# A nanobody against a bacterial thioredoxin-like protein

The starting design is a nanobody that sits with its CDR2 loop against several helices and loops of the target, a bacterial thioredoxin-like fold domain-containing protein. No binder here has been made or tested, and all structures and binding effects are predictions.

Target: MSKEVWIIGVDPPCPRCALTRQRVERISKEMSVPLNIRHMIYSDLEAQAFAKSLGKETGTAKHVADKTGIHVDWDHVHAVVANPPSRPEDFDEIDGIARQWSPEMDEAIRHCQQKADSVGILMTPILVVDGQVKHHGSVPSLEQLRSWLV

Starting binder: QVQLVESGGGLVQTGDSLRLSCAASGRTSGIKAMGWFRQAPGKERELVAAIESMFDLEYYADFAKGRFTISRDNAKNMLYLRMSSLKPEDTAVYYCAAPLVYSPLTDIEAYGYWGQGTQVTVSS

In silico complex, binder last:
């Protein structure tokens, strides 16, 4: 029986959403775990209805920053994406826009991720496995993903 | 190659509202940000507002804050600028633009795709 995996993110996919998807797909193939993978846009009615059923709403780091008053240096975030300072451990295994992700991208918005639950926001990228939110607000590690999917 | 086509400009009176539209076509899948610029006679082109798709982050120039709203509809490949409480000093040609590569929203030098512009004239 395949697991139902939702990746809820932005449209078009950003480096964080793209890398999350590619890691999930690679684990499915490598471990021969049948996954039914679905990509959803955080602002679509279905994604919002799911979050509402948990007493929450979906959003990005910008929405968390707006609700909390956290200052984010958006010029720095954009610069890190344009010229990533470092590479993830699996860089040779990823393609396309996902290669513009770096740990520094997630670190630049970490404060928003840490406060997202306190303001009732599931922060993109949101990983849902068989109806349970396993992670949100950063790209999960390969170790984390294996623990939730295998 | 990307084409941007503005519409919705015209002659309005002080205090009116106006919505500008920008239709994007061509190889739009790589566009992660879009913005509105304006150029008044004898002035340099200036950024009005911009939006990016990674966080749905919006930027507004100081003169636009509280009066203008940028938005996008990815399904239709459309960018909008709703302008309210218009003043004679808002008279300008308004341009839709997109960066050639991903960059900070306020990096004017990164904007390489440009529309032809749409004239907005605000009379007293």
């Amino acid at each position: 029986m395949s697991k139902e995996v939702w990746i809820i993110g932005v449209d078009p996919p950003c480096p964080r959403c793209a890398l999350t998807r590619q890691r999930v797909e690679r684990i499915s193939k490598e471990m021969s775990v049948p996954l039914n993978i679905r990509h959803m846009i955080y602002s679509d009615l279905e994604a919002q209805a799911f979050a509402k059923s948990l007493g929450k709403e979906t959003g990005t780091a910008k929405h968390v920053a707006d609700k909390t008053g956290i200052h984010v240096d958006w010029d720095h975030v954009h610069a890190v994406v344009a010229n990533p300072p470092s590479r993830p451990e699996d860089f040779d295994e990823i393609d396309g826009i996902a290669r513009q992700w770096s740990p520094e991208m997630d670190e630049a918005i970490r404060h928003c991720q840490q406060k997202a639950d306190s303001v009732g926001i599931l922060m993109t990228p949101i990983l849902v496995v068989d109806g349970q939110v396993k992670h949100h607000g950063s790209v999960p590690s390969l170790e984390q993903l294996r623990s939730w999917l295998v | 190659q990307v084409q941007l086509v503005e519409s919705g400009g015209g002659l309005v009176q002080t205090g009116d509202s106006l919505r500008l539209s920008c239709a994007a076509s061509g190889r739009t899948s790589g566009i992660k940000a879009m913005g509105w610029f304006r150029q008044a006679p004898g002035k340099e082109r200036e950024l009005v507002a911009a939006i990016e798709s990674m966080f749905d982050l919006e930027y507004y120039a100081d003169f636009a804050k509280g009066r203008f709203t940028i938005s996008r509809d990815n399904a239709k490949n459309m960018l909008y600028l709703r302008m309210s409480s218009l003043k004679p000093e808002d008279t300008a040609v308004y341009y839709c633009a997109a960066p050639l590569v991903y960059s900070p929203l306020t990096d004017i030098e990164a904007y390489g795709y440009w529309g032809q512009g749409t004239q907005v004239t605000v009379s007293s």

Numbering is sequential along each chain, without an antibody scheme. In CDR2, Met54 and Phe55 lie on largely nonpolar target surface, while Asp56 hydrogen-bonds to target Tyr42. Framework residues Arg72 and Asn74 hydrogen-bond to target Asp11, and CDR3 gathers around target His78. Each design is compared with the reference, the best design so far.

## CDR2 and the helical face

The first design is E52G+F55K+Y102P. Binder Glu52 rests on target His78, Tyr102 on His78 and Val81, and Phe55 on Thr60, Ala61, Trp74, Val77 and Ile109. Per the model, the combination probably lowers affinity sharply. The binder adopts another pose, with Lys55 hydrogen-bonding through the backbone to target Arg99, Gly52 making no lasting contact and Pro102 only grazing the surface. No single mutation can be blamed.

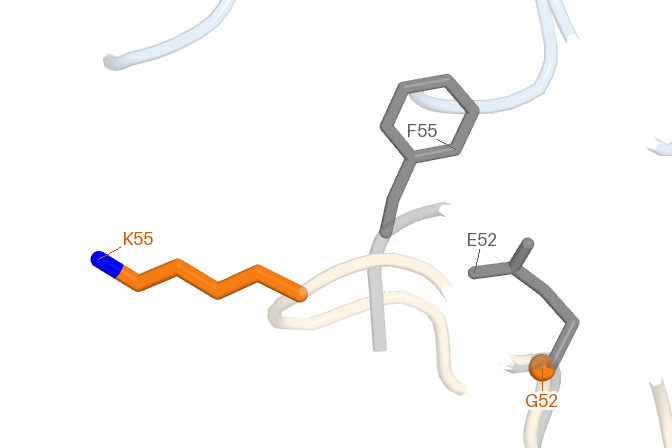
F55K and E52G are superimposed on the old side chains, with old in gray, new in orange and no target residue (blue in other close-ups) near enough to draw. In every panel, a dashed line is a polar contact in that particular model; the description keeps to bonds found in a majority of the models.

S53M+F55T+Y102S replaces the same two aromatics and Ser53, which brushes target Val10, Asp11 and Pro12. On this prediction, it would make binding much weaker. No reliable placement emerges, perhaps because so much ring surface is removed.

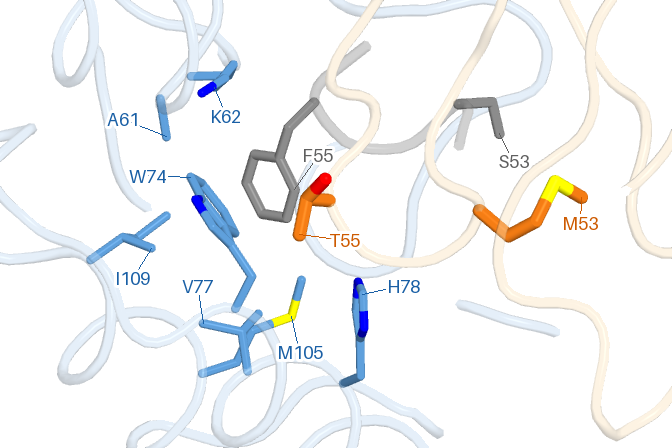
F55T and S53M are shown with target Ala61, Trp74, Val77 and Ile109.

F55L changes only the ring lying against target Trp74 and its neighbors. Predicted binding drops steeply, and the binder's position becomes uncertain. Leucine is also hydrophobic, so the site seems to need the size or flat shape of phenylalanine.

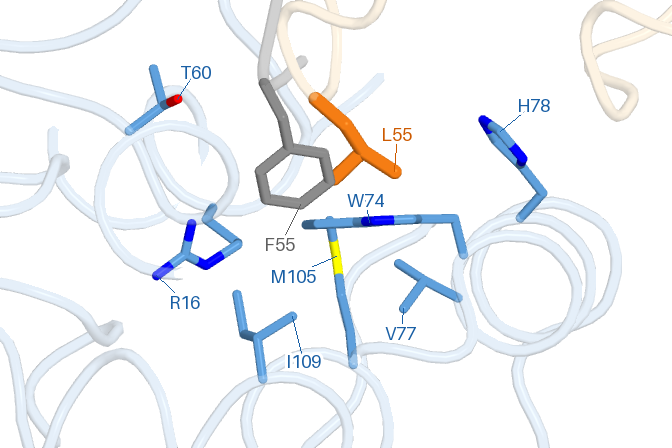
F55L is shown with target Thr60, Trp74, Val77 and Ile109.

## The flanks of CDR2 and the CDR3 contact

S53Y enlarges the serine that skims target Val10 through Pro12. When it is introduced, the modelled complex is tighter, and this design becomes the reference. Tyr53 lies against target Pro12, and aromatic rings often pair well with proline. That plausibly outweighs losses elsewhere, including the hydrogen bond from binder Asn74 to the target Asp11 backbone.

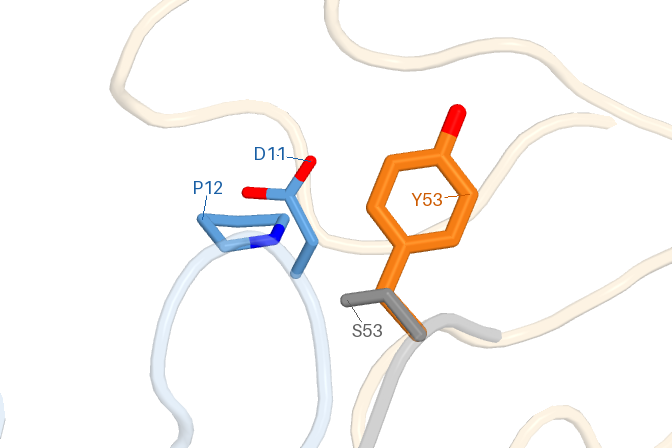
S53Y is shown with target Asp11 and Pro12.

The L57Y design is built from this reference, where Leu57 touches target Lys62 and Trp74. It is predicted to be the stronger binder and becomes the new reference. Tyr57 keeps both partners, and its ring may cover the tryptophan and the lysine's hydrocarbon stem more fully. Binder Phe55 also gains target Arg16, and Tyr102 gains Ile97 and Gln100, though Glu52 loses a hydrogen bond to His78.

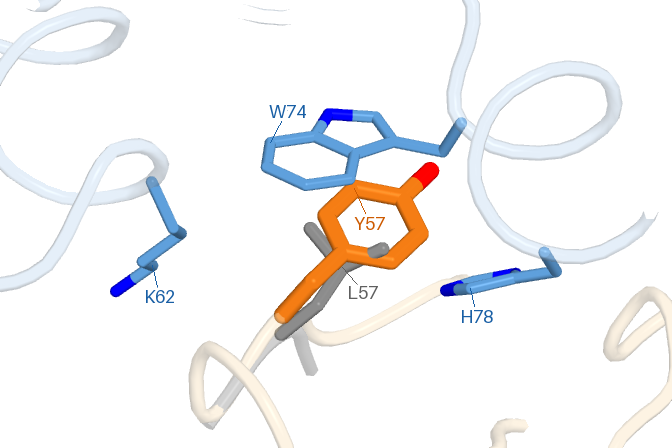
L57Y is shown with target Lys62, Trp74 and His78.

Y102H alters a CDR3 ring that now spans target Pro15, Val81, Ala82, Ile97 and Gln100. With it, the binder is expected to grip the target less well, so Tyr102 stays. His102 retains only Val81 and Ala82. The smaller, more polar ring apparently cannot cover this patch, and new contacts from binder Glu52 and Met54 to target His78 do not compensate.

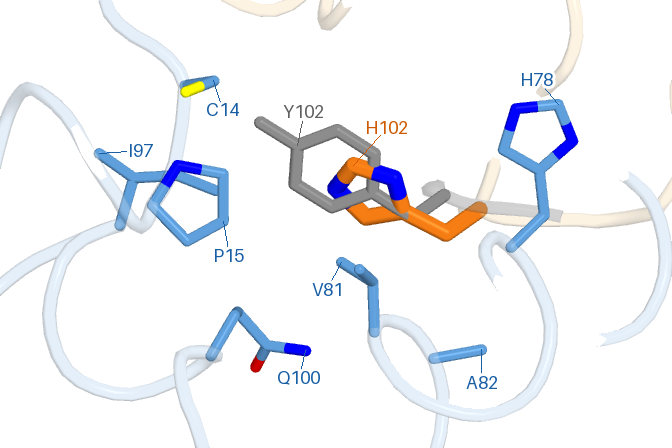
Y102H is shown with target Pro15, Val81, Ala82, Ile97 and Gln100.

## The surface around target Trp74

Y57D puts a short acid in place of the ring on target Lys62 and Trp74. Per the model, it probably lowers affinity greatly. Asp57 still meets the lysine but leaves the tryptophan, and binder Met54 and Phe55 lose contacts too. An opposite charge near Lys62 seems a poor substitute for nonpolar packing.

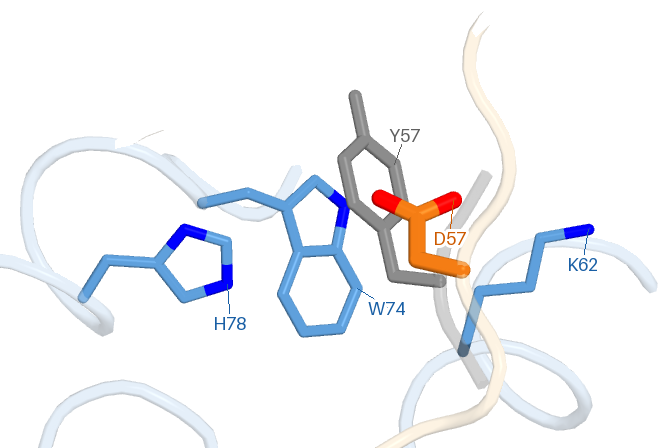
Y57D is shown with target Lys62 and Trp74.

Y53W+F55P+Y57D changes the rings on target Pro12, on the Trp74–Val77 patch and on Lys62. On this prediction, binding would be far weaker, with no dependable pose. Y57D is already costly alone, and proline may distort the backbone that hydrogen-bonds to target Thr60. The effect of Trp53 cannot be separated out.

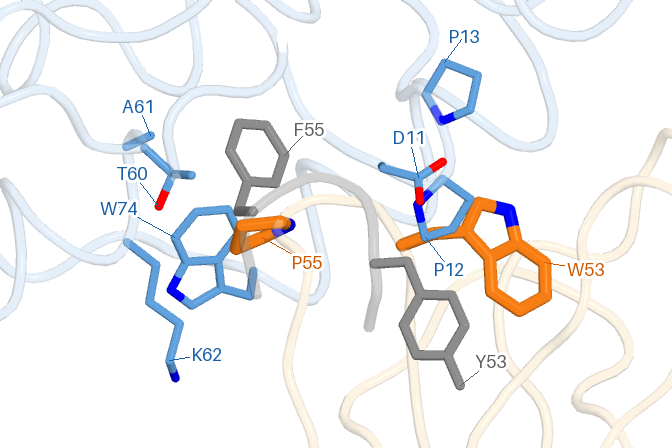
F55P and Y53W are shown with target Pro12, Thr60, Ala61 and Trp74.

I31V+F55Y+Y57M trims CDR1's Ile31, which grazes target Pro12, and alters both rings on target Trp74. Computed binding goes down a long way. The binder finds no trustworthy placement, so contacts cannot tell us which mutation matters.

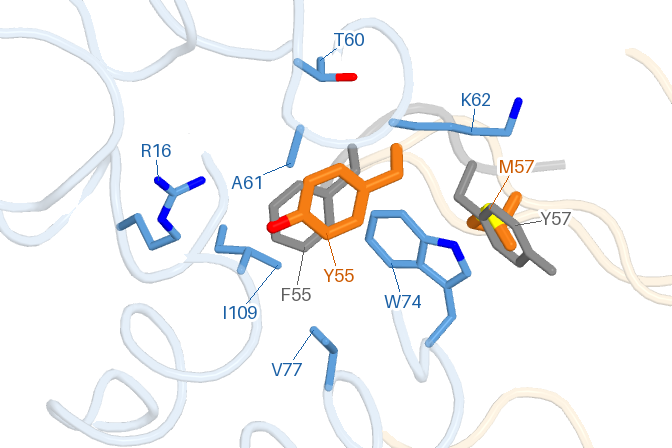
F55Y and Y57M are shown with target Thr60, Lys62, Trp74 and Val77.

Y57E places a longer acid where tyrosine meets target Lys62 and Trp74. When it is introduced, the predicted complex is much weaker. Yet Glu57 touches both partners and even hydrogen-bonds to Trp74, while binder Tyr102 loses target Gln100. These contacts hardly explain so large a drop; the cost may lie in stripping water from a charged group beside a nonpolar surface.

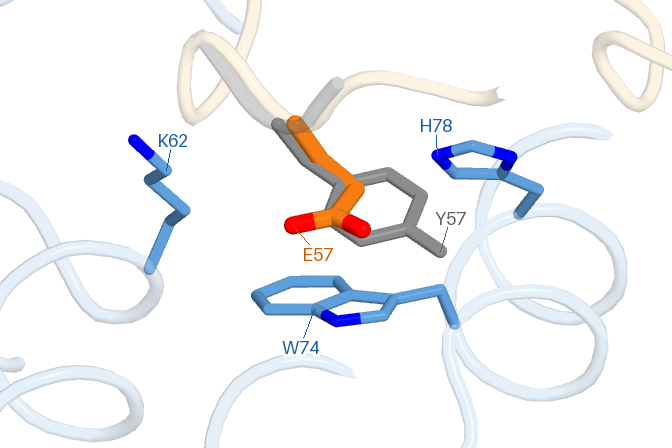
Y57E is shown with target Lys62 and Trp74.

## Polar contacts and the CDR2 core

The D56F+L105Q+T106Y design alters Asp56, hydrogen-bonded to target Tyr42, along with Leu105 on target His78 and Thr106, which just reaches target Asp75. It is predicted to be by far the weaker binder, and its pose is unresolved. Losing the hydrogen bond or the leucine's packing could contribute, as could the added bulk.

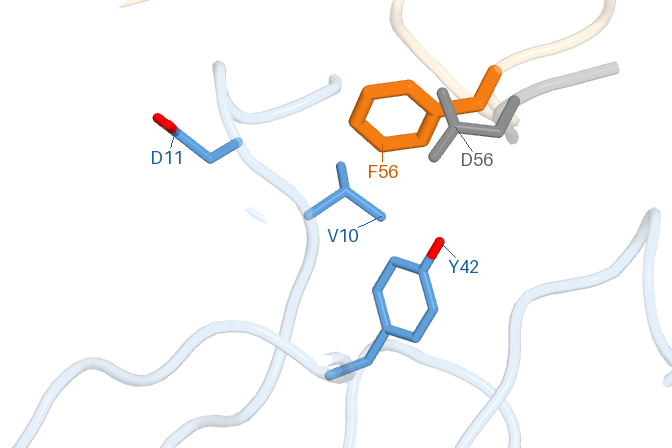
D56F is shown with target Val10, Asp11 and Tyr42.

F55Y adds a hydroxyl to the ring set among target Arg16, Thr60, Ala61, Trp74, Val77, Met105 and Ile109. With it, the modelled binder grips the target much worse. Tyr55 keeps most partners and the backbone hydrogen bond but loses Met105, while binder Met54 loses target Pro15 and Tyr102 loses Ile97. The pocket seems too snug and nonpolar for a hydroxyl, which could also explain the result of I31V+F55Y+Y57M.

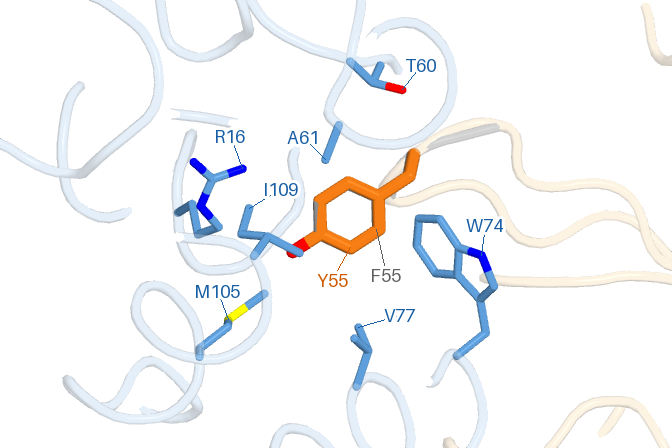
F55Y is shown with target Trp74, Val77, Met105 and Ile109.

E52T shortens the glutamate resting on target His78. Per the model, it probably cuts affinity severely, leaving no convincing pose. Threonine may be too short to reach the histidine, or its branching may disturb CDR2.

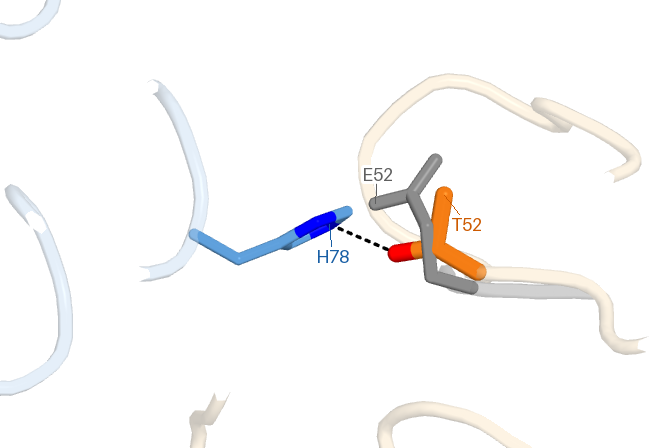
E52T is shown with target His78.

Y57S puts a small, neutral side chain where the ring covers target Lys62 and Trp74. On this prediction, it would make binding far weaker. Ser57 reaches only the lysine, and binder Pro104 loses target Asp75. Charge is therefore unlikely to be the whole problem with the acids; this position appears to need a large nonpolar surface.

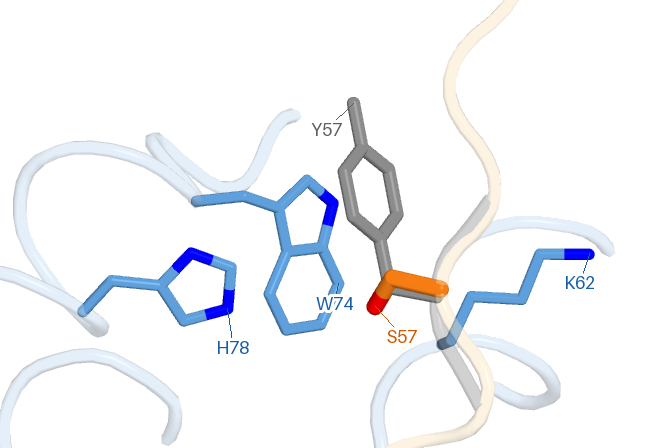
Y57S is shown with target Lys62 and Trp74.

F55K, now alone, swaps the ring between target Trp74, Val77 and Met105 for a flexible, charged chain. Predicted binding falls heavily, and no clear pose remains. Burying a positive charge in a nonpolar pocket bordered by target Arg16 is presumably expensive.

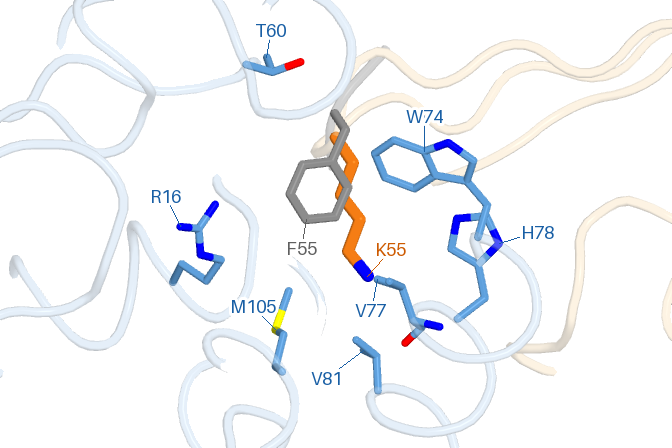
F55K is overlaid on the reference pose, with target Arg16, Trp74, Val77 and Met105.

## The patch around target Pro15 and Val81

K32F+M54F+P99N changes a residue in each CDR. Binder Lys32 touches target Ile97, Met54 lies on target Cys14, Pro15 and Val81, and Pro99 has no persistent contact. When these mutations are introduced, the predicted complex is tighter, and the design becomes the reference. Phe54 keeps the methionine's partners and adds Ile97, which binder Tyr102 gives up. Phe32 settles on target His78, Glu52 regains its hydrogen bond to that histidine, and Asn99 stays out of steady contact. Fuller aromatic packing is a plausible cause, but the credit belongs to the set.

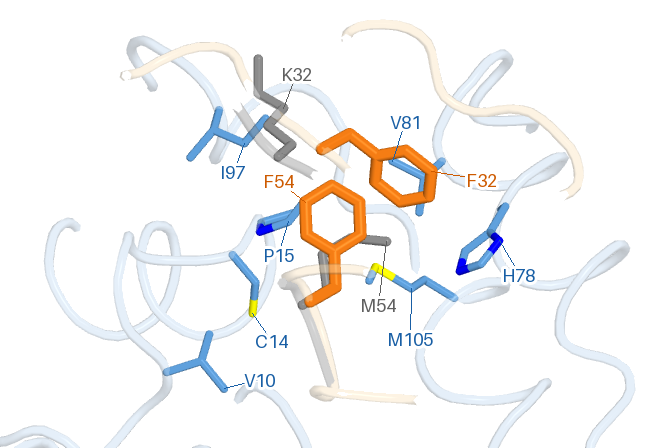
M54F and K32F are shown with target Cys14, Pro15, His78, Val81 and Ile97.

## What this target wants from a binder

The best design overall carries K32F+S53Y+M54F+L57Y+P99N. It is predicted to bind far better than the start, with a confidently modelled interface.

Final binder: QVQLVESGGGLVQTGDSLRLSCAASGRTSGIFAMGWFRQAPGKERELVAAIEYFFDYEYYADFAKGRFTISRDNAKNMLYLRMSSLKPEDTAVYYCAANLVYSPLTDIEAYGYWGQGTQVTVSS

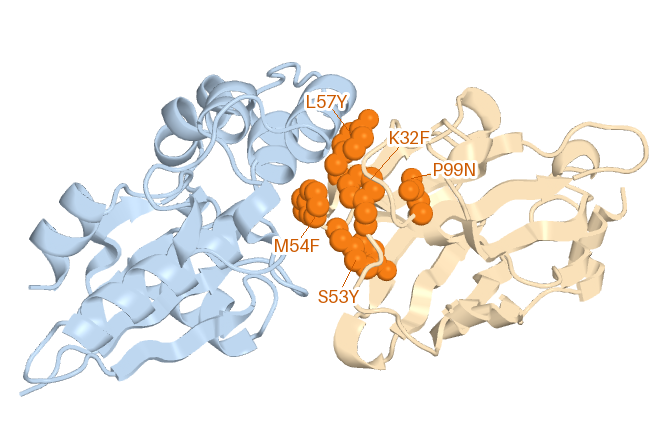
The final complex is shown with the target in pale blue, the binder in pale orange and the mutated side chains as orange spheres.

The predictions favor an aromatic CDR2 built around Phe55, which fills the pocket formed by target Trp74, Val77, Met105 and Ile109. They favor tyrosine at binder position 57 over target Lys62 and Trp74, at 53 beside target Pro12, and at 102 over target Val81 and Ala82. Phe32 and Phe54 fit this pattern, though they are supported only together with Asn99.

Around these rings, the predictions favor keeping Glu52 against target His78. The best design also retains the hydrogen bonds from binder Asp56 to target Tyr42 and from binder Arg72 and Asn74 to target Asp11, whose individual worth is untested.

The predictions argue against acids or serine at 57, histidine at 102, threonine at 52 and every replacement tried at 55, even ones as conservative as leucine and tyrosine.